Mutating a minibinder against a YkgJ family cysteine cluster protein

The target was a YkgJ family cysteine cluster protein from Weeksellaceae, and the sequence used may represent one domain of it.

Target sequence: MNNIEYEVLAKDVEDIANGFANCCKKGCAFCCYQMIEVYDFEKESIIVGLRKLSKEIRDEIRVNLDKWFDFFNANTPENKILDEHDTIQNFINISLTKKEKCPLLINNQCSIYANRPLTCRIHSVESSPGKCEADPYRQSSPKSNNLRSHVIQYIIELNLNKSELLFLPFLIAEEIKTNKKIKPLKKLYI

Starting minibinder, 84 residues: SGKAVFAKKPKDMSVEDFIVKQTKELGKELFNLKSEPELEILSKSSVEDDGYLDMTMDAKVNGKPVSVSVFSYPGKFFLTVKKL

Here is the predicted structure of the unmutated complex.
């Protein structure tokens, strides 16, 4: 699947998700405090979104990205290659507890809103935004979860490939330079 | 392994007939069949709410067991057929 085909599908999926009864709107940023993982097939769309940003916004993202890598480096082992489920899962749990924010969150808005990761486009909750603020672990609705599962399965079957997951900040770092050490990650999500 | 489709249902076709048609087409691809297969539905479970449909079926395509997953919201359908 090329990026043009992905964006057509992603737009259709976003329109479906927007049709669910929910309280999620642009400017609602509570899911941006969860550890966001992205599939390899989302990469080009996200990079296109990053390349549209002004120098000012890119500089703000770089500051956030440096903080995120300081946090990641401080909370993960000092080996050459990070691997294995337990190391990554432990970091995710620490990130959720510390409410570490997505580097793309600028002025309480996603800086690449039109090119958001698929999970961010689909995420919806059936209650008020205030409840999301009080509970940063708040899960998306059953409709949202079901849509996400079917879309991911569809894209995987079309590509006939195993898809890899990575933390969104690692993908951002491919386009926006950080001055911090980037620890290599082994492929962890098959 | 499985086969999947994202498709719009024709206005003049029932949801049930559409699901059967798409399941047969995916089953034909999944098993590399030369002609339209026979479909036997063994069980189904679904949730339907405000145009939203989430359904699973256990079925047989020419006697071969499959699992069928269906998601729909206003006229658009994701279907996946997997070998059991």
């Amino acid at each position: 699947m090329n990026n043009i085909e992905y964006e057509v599908l992603a737009k259709d999926v976003e329109d479906i998700a927007n049709g669910f009864a929910n309280c999620c709107k642009k400017g609602c940023a509570f899911c941006c405090y969860q550890m966001i993982e992205v599939y390899d097939f989302e990469k080009e769309s996200i990079i296109v979104g990053l390349r549209k940003l002004s120098k000012e916004i890119r500089d703000e993202i770089r500051v956030n990205l440096d903080k995120w890598f300081d946090f990641f480096n401080a909370n993960t082992p000092e080996n050459k290659i990070l691997d294995e489920h337990d190391t990554i899962q432990n970091f995710i749990n620490i990130s959720l507890t510390k409410k570490e924010k997505c580097p793309l969150l600028i002025n309480n808005q996603c800086s690449i809103y039109a090119n958001r990761p698929l999970t961010c486009r689909i995420h919806s909750v059936e209650s008020s935004p205030g409840k999301c603020e009080a509970d940063p672990y708040r899960q998306s609705s059953p409709k949202s979860n079901n849509l996400r599962s079917h879309v991911i399965q569809y894209i995987i079957e079309l590509n006939l490939n195993k898809s890899e997951l990575l933390f969104l900040p690692f993908l951002i770092a491919e386009e926006i330079k950080t001055n911090k050490k980037i620890k290599p990650l082994k492929k962890l999500y098959i | 392994s499985g086969k999947a489709v994202f498709a719009k249902k024709p206005k003049d076709m029932s949801v049930e007939d559409f699901i059967v048609k798409q399941t047969k087409e995916l089953g034909k691809e999944l098993f590399n069949l030369k002609s339209e297969p026979e479909l036997e539905i063994l069980s189904k479970s679904s949730v339907e709410d405000d145009g939203y449909l989430d359904m699973t079926m256990d079925a047989k395509v020419n006697g071969k067991p499959v699992s069928v997953s269906v998601f729909s919201y206003p006229g658009k359908f994701f279907l996946t057929v997997k070998k059991l």

The site was largely helical and joined two stretches of the target, Leu9 to Phe20 and Lys143 to Leu158. It offered hydrophobic side chains such as Leu9, Ile16 and Tyr154 alongside polar ones such as Asp12, Lys143 and His150, and the binder faced it with five strands. All structures and effects described here were computed rather than measured, by comparing predicted interfaces. Each round mutated the best design so far, called the current lead, and was judged against it.

Round 1 mutated phenylalanine 6 to aspartate in the binder's first strand, where the ring had rested against the target's Leu9, Asp12 and Tyr154. The mutation rendered the binder far less potent in the prediction and was discarded. No reliable binding arrangement emerged. Aspartate probably failed to cover the hydrophobic surface while placing a negative charge beside that of Asp12.

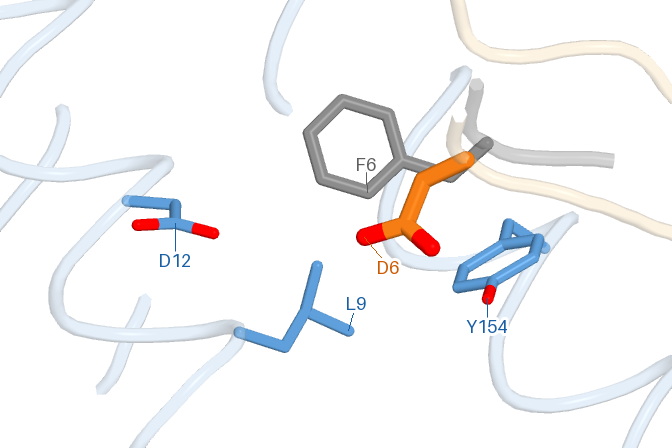
Phenylalanine 6 to aspartate near the target's Leu9, Asp12 and Tyr154, with the old side chain in gray, the new one in orange and target residues in blue. In every panel, a dashed line is a polar contact in that particular model; a bond that most other predictions lack is treated as absent in the text.

Round 2 combined aspartate 49 to leucine with phenylalanine 78 to threonine. Asp49, in the second strand, had formed a salt bridge with the target's Lys143, while Phe78, in the fifth, had touched Leu9, His150, Val151 and Tyr154. With both mutations, predicted engagement was severely impaired, and the starting design remained the lead. The variant could not be placed on the target with confidence. Losing the charge pair, the large hydrophobic ring or both could have been responsible.

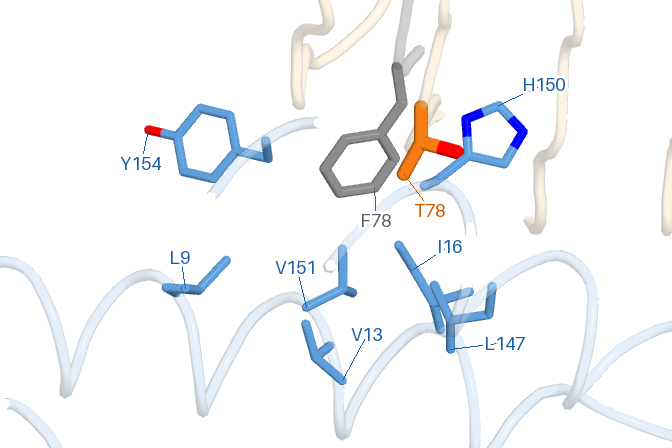
Phenylalanine 78 to threonine among target residues including Leu9, His150, Val151 and Tyr154.

Round 3 mutated glutamate 16 to serine in the binder's first helix, where the glutamate had made no persistent contact with the target. Against the current lead, the variant won on predicted affinity and replaced it. Serine also stayed clear of the target, so the contacts did not explain the gain.

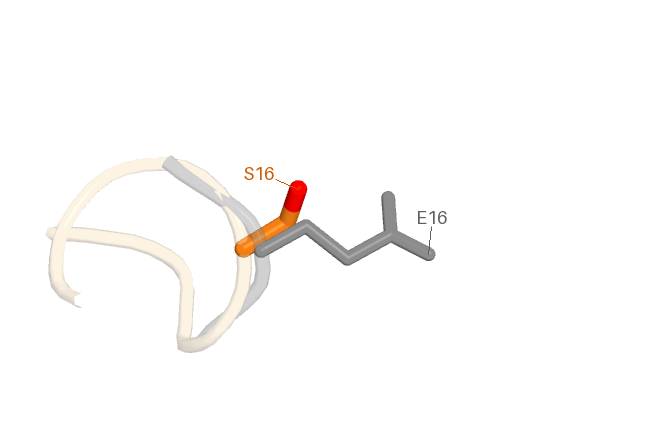
Glutamate 16 to serine, with no target residue near enough to draw.

Round 4 paired valine 47 to isoleucine with tyrosine 73 to alanine. Val47, in the second strand, had lain outside the interface. Tyr73, in the fourth, had covered the target's Ile16, Gly19 and Phe20 and hydrogen-bonded to the Gly19 backbone. The pair lowered predicted potency and was dropped. Ile47 made no lasting contact, and Ala73 reached only Ile16. The binder's Tyr52 picked up Phe20 but lost its hydrogen bond to Asn146. Removal of the tyrosine was a plausible cause, although this round did not isolate it.

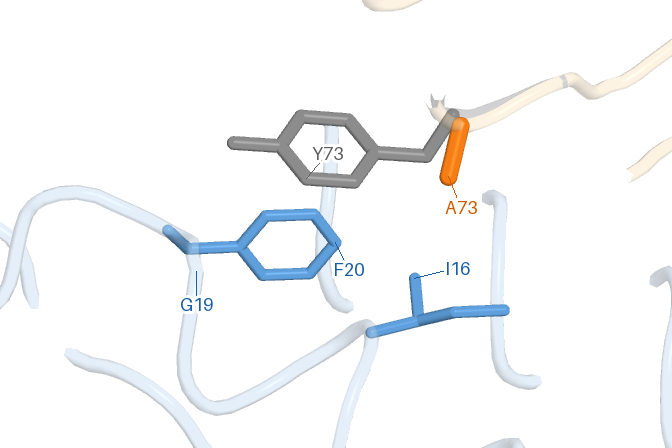
Tyrosine 73 to alanine beside the target's Ile16, Gly19 and Phe20.

Round 5 mutated aspartate 49 to glutamate, lengthening the side chain that had paired with the target's Lys143. Modelled engagement was impaired, and the lead was unchanged. Glu49 only grazed the lysine, and a new hydrogen bond from the binder's Gly2 backbone to Glu157 did not compensate. The extra methylene may have left the charge poorly placed in this setting.

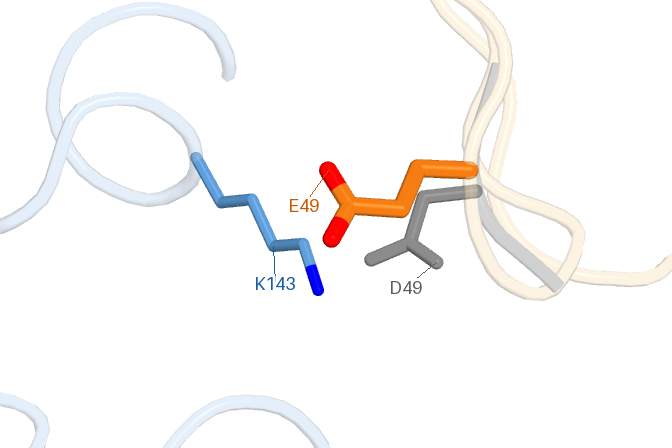
Aspartate 49 to glutamate near the target's Lys143.

Round 6 combined valine 47 to isoleucine with serine 72 to tyrosine, in the second and fourth strands. Neither original residue had consistently touched the target. The variant lost to the current lead on predicted affinity and was set aside. Neither replacement joined the interface, leaving the loss unexplained by contacts.

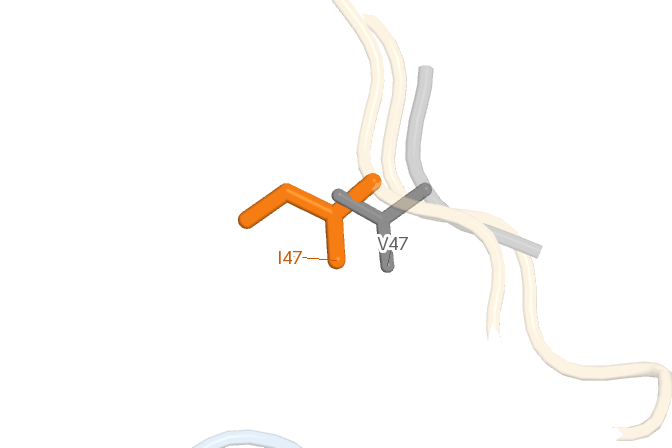
Valine 47 to isoleucine, with no target residue close enough to show.

Round 7 joined serine 45 to lysine with aspartate 49 to glutamate, both in the second strand. Ser45 had no regular partner on the target, whereas Asp49 held the salt bridge to Lys143. The mutations rendered the binder less potent in the model and were not kept. Lys45 found no partner, Glu49 again scarcely reached Lys143, and the binder's Phe6 lost a contact it had made with Ile16 in the lead. The result resembled that of glutamate alone, suggesting that the lysine offered no rescue.

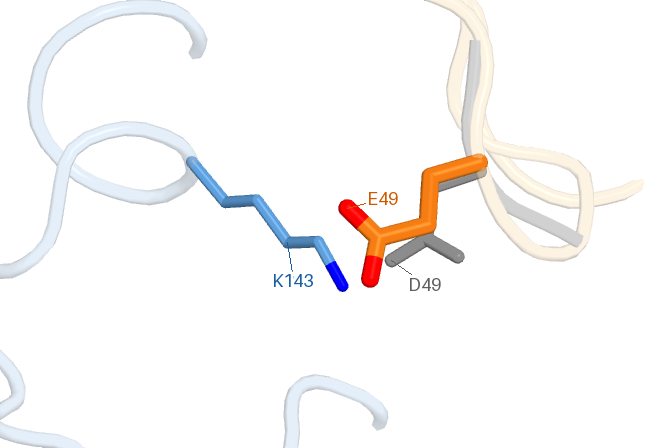
Aspartate 49 to glutamate and the target's Lys143, in the variant also carrying Lys45.

Round 8 mutated tyrosine 73 to histidine, replacing the residue that had spanned the target's Ile16, Gly19 and Phe20. Predicted engagement was impaired, so tyrosine stayed. Like alanine, histidine touched only Ile16 and made no hydrogen bond to Gly19. The binder's Phe6 and Lys76 also lost touch with Ile16. A smaller ring seemed insufficient here, probably because the position needed the length and hydroxyl of tyrosine.

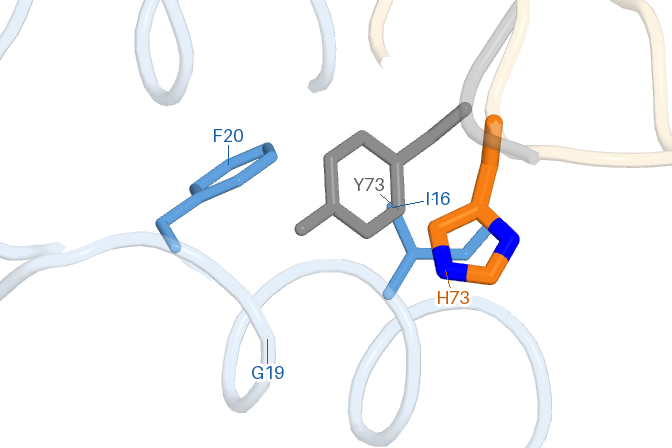
Tyrosine 73 to histidine beside the target's Ile16, Gly19 and Phe20.

Round 9 paired serine 46 to alanine with aspartate 49 to glutamate. Ser46, also in the second strand, had been outside the interface, while Asp49 had both lain against the target's Lys143 and paired with its charge. The variant lost on computed affinity and was discarded. Ala46 made no lasting contact. Glu49 formed the salt bridge this time, though without the accompanying side-chain packing, so the charge pair alone was apparently not enough to match the lead.

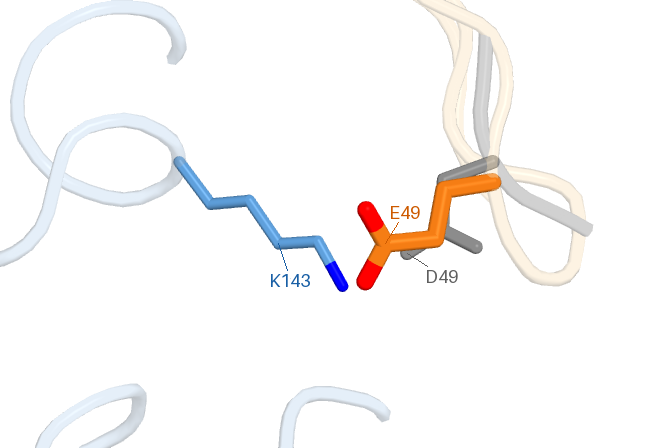
Aspartate 49 to glutamate and the target's Lys143, in the variant also carrying Ala46.

Round 10 combined aspartate 49 to glutamate with proline 74 to glycine. Asp49 had engaged the target's Lys143, and Pro74, in the loop after Tyr73, had made no stable target contact. The pair rendered the binder more potent in the prediction, and both mutations entered the lead. Glu49 kept both the salt bridge and the packing against Lys143, Gly74 stayed off the target, and the binder's Phe6 lost its contact with Ile16. Since glutamate alone had weakened the same lead, the glycine made the difference in this pairing. A more flexible loop may have let the strands settle differently, though the contacts did not establish this.

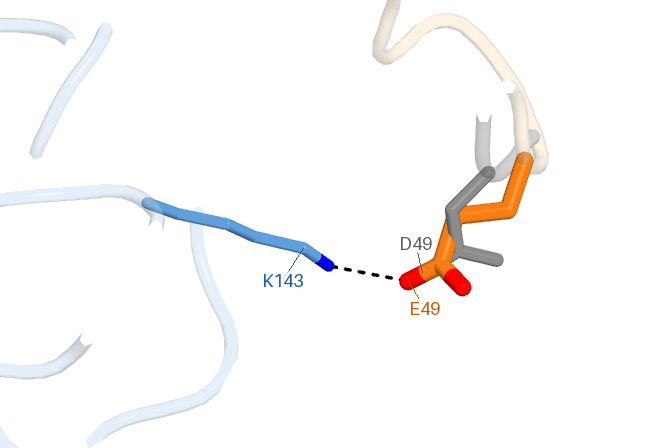
Aspartate 49 to glutamate and the target's Lys143, in the variant also carrying Gly74.

Round 11 mutated phenylalanine 6 to histidine and aspartate 54 to glutamate. Phe6 had touched the target's Leu9, Asp12 and Tyr154, and Asp54, in the third strand, had hydrogen-bonded to Asn146. Predicted engagement was enhanced, and this variant became the current lead. His6 retained those neighbors and added a hydrogen bond to Asp12. Glu54 lay against Asn146 and hydrogen-bonded to both it and His150. Elsewhere, the binder's Gly2 backbone bonded to Glu157, Tyr52 reached Phe20, and Lys76 settled against Asp12. A polar ring and a longer acid both plausibly suited their surroundings, but neither could be credited separately.

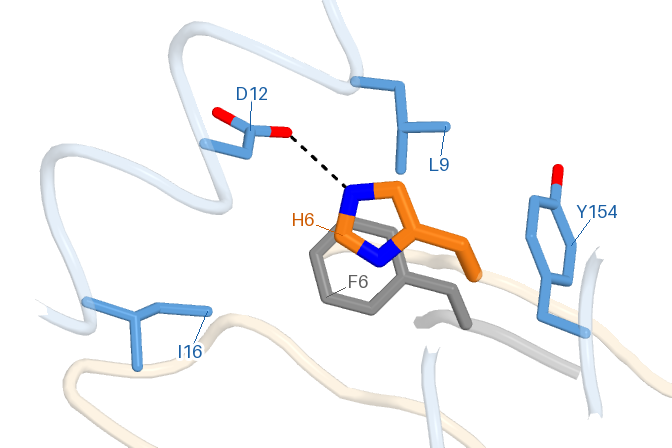
Phenylalanine 6 to histidine near the target's Leu9, Asp12, Ile16 and Tyr154.

Round 12 mutated glycine 2 to glutamine and lysine 3 to proline at the start of the first strand. The Gly2 backbone had hydrogen-bonded to the target's Glu157, which Lys3 had only brushed. The variant lost heavily on predicted affinity and was dropped. Gln2 made only glancing contact with Gln153 and Glu157, as did Pro3 with Glu157. The binder's Ser69 gained a hydrogen bond to His150, but Glu54 lost its own, along with its packing against Asn146, and Lys82 lost its bond to Gln153. Added bulk or the constrained proline backbone may have displaced the strand and disturbed the wider interface.

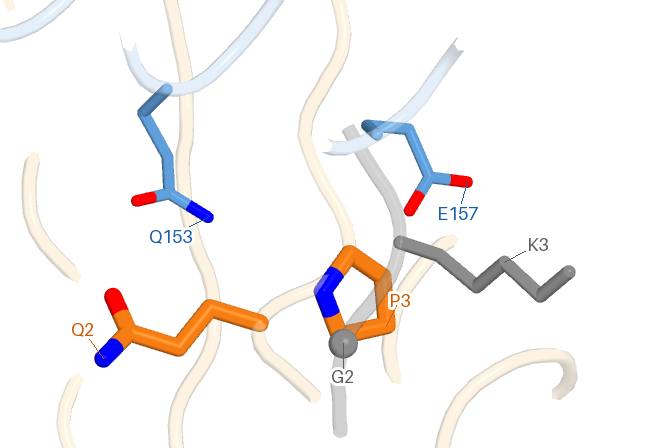
Glycine 2 to glutamine and lysine 3 to proline near the target's Gln153 and Glu157.

Round 13 combined alanine 4 to serine with phenylalanine 71 to glycine. Ala4, in the first strand, had sat against the target's Tyr154 and Glu157, and Phe71, in the fourth, against Ile16, Asn146, Leu147 and His150. The pair rendered the binder much less potent in the model and was not retained. Ser4 kept only Glu157, and Gly71 made just a backbone hydrogen bond to His150. The binder's Phe78 gained contact with Val13, Ile16 and Leu147, but the Gly2 bond to Glu157, the Glu54 bond to Asn146 and the Tyr73 contact with Phe20 disappeared. A cavity left by the ring was a likely contributor, though serine may also have mattered.

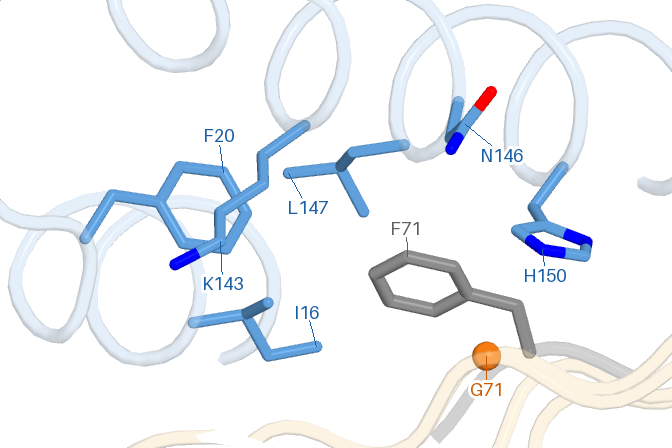
Phenylalanine 71 to glycine among target residues including Ile16, Asn146, Leu147 and His150.

Round 14 mutated histidine 6 to glutamine. The histidine had touched the target's Leu9, Asp12 and Tyr154 and hydrogen-bonded to Asp12. Predicted engagement was greatly impaired, and histidine stayed. Gln6 retained only Tyr154. The binder's Glu54 lost its bond to His150, and Lys76 lost its packing against Asp12 and a salt bridge to Asp15. Taken with the aspartate result, this suggested that position 6 needed a flat aromatic ring, for which hydrogen-bonding capacity alone was no substitute.

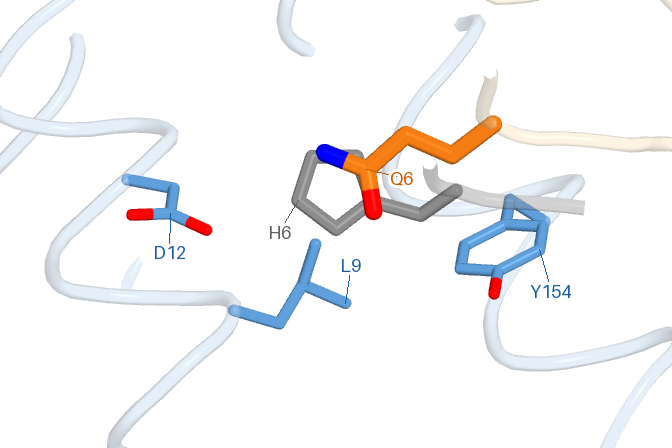
Histidine 6 to glutamine near the target's Leu9, Asp12 and Tyr154.

Round 15 paired glycine 2 to alanine with phenylalanine 78 to alanine. Gly2 had supplied the backbone bond to the target's Glu157, and Phe78 had nestled among Leu9, His150, Val151 and Tyr154. The variant lost by a wide margin on predicted affinity, leaving the lead in place. As in round 2, no dependable complex was obtained. Both variants had removed the Phe78 ring, which pointed to it as an anchor, although it was never mutated alone.

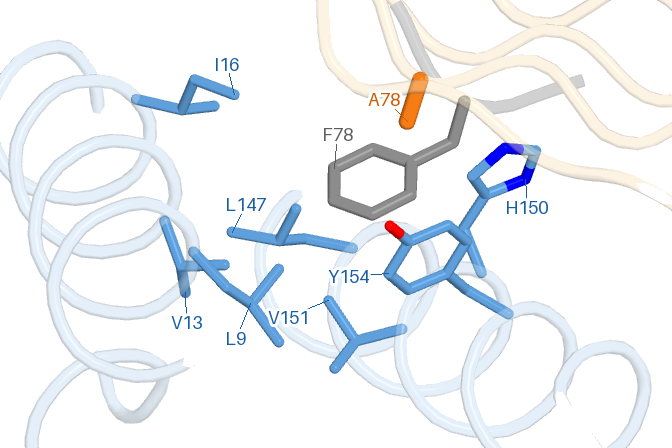
Phenylalanine 78 to alanine among target residues including Leu9, His150, Val151 and Tyr154.

The best design overall came from round 11 and carried His6, Ser16, Glu49, Glu54 and Gly74. Its interface was modelled with confidence, and its predicted binding was far better than that of the starting design.

Final sequence: SGKAVHAKKPKDMSVSDFIVKQTKELGKELFNLKSEPELEILSKSSVEEDGYLEMTMDAKVNGKPVSVSVFSYGGKFFLTVKKL

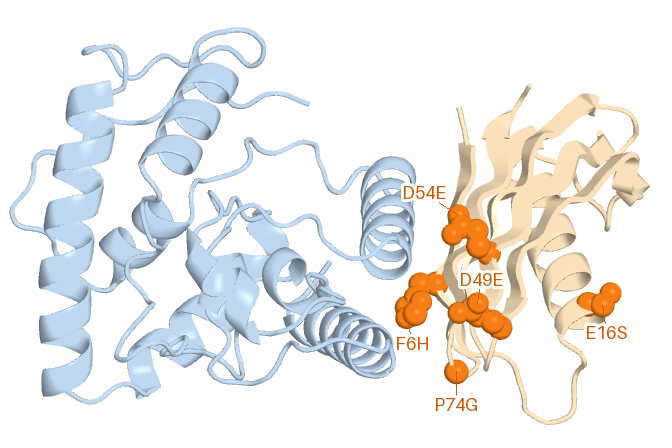
The final complex, with the target in pale blue, the binder in pale orange and side chains that differ from the start as orange spheres.

For this target, the predictions favored an aromatic core on the binder. It comprised phenylalanines at 71 and 78 over the hydrophobic surface around His150, tyrosine at 73 reaching Gly19 and Phe20, and a ring at 6 beside Leu9 and Tyr154, with histidine also able to bond to Asp12. Around this core, the favored design placed an acid at 49 against the target's Lys143 and glutamate at 54 between Asn146 and His150. Gly2 and Ala4 lay close to Glu157, while the binder's Tyr52, Lys76 and Lys82, none of them mutated, made polar contacts with Asn146, the Asp12 and Asp15 pair, and Gln153, respectively. Away from the interface, the predictions favored serine at 16, and glutamate at 49 was favored only when accompanied by glycine at 74. They argued against shrinking the aromatic anchors or putting aspartate or glutamine at 6 and, on the less certain evidence of paired mutations, against crowding or stiffening the start of the first strand.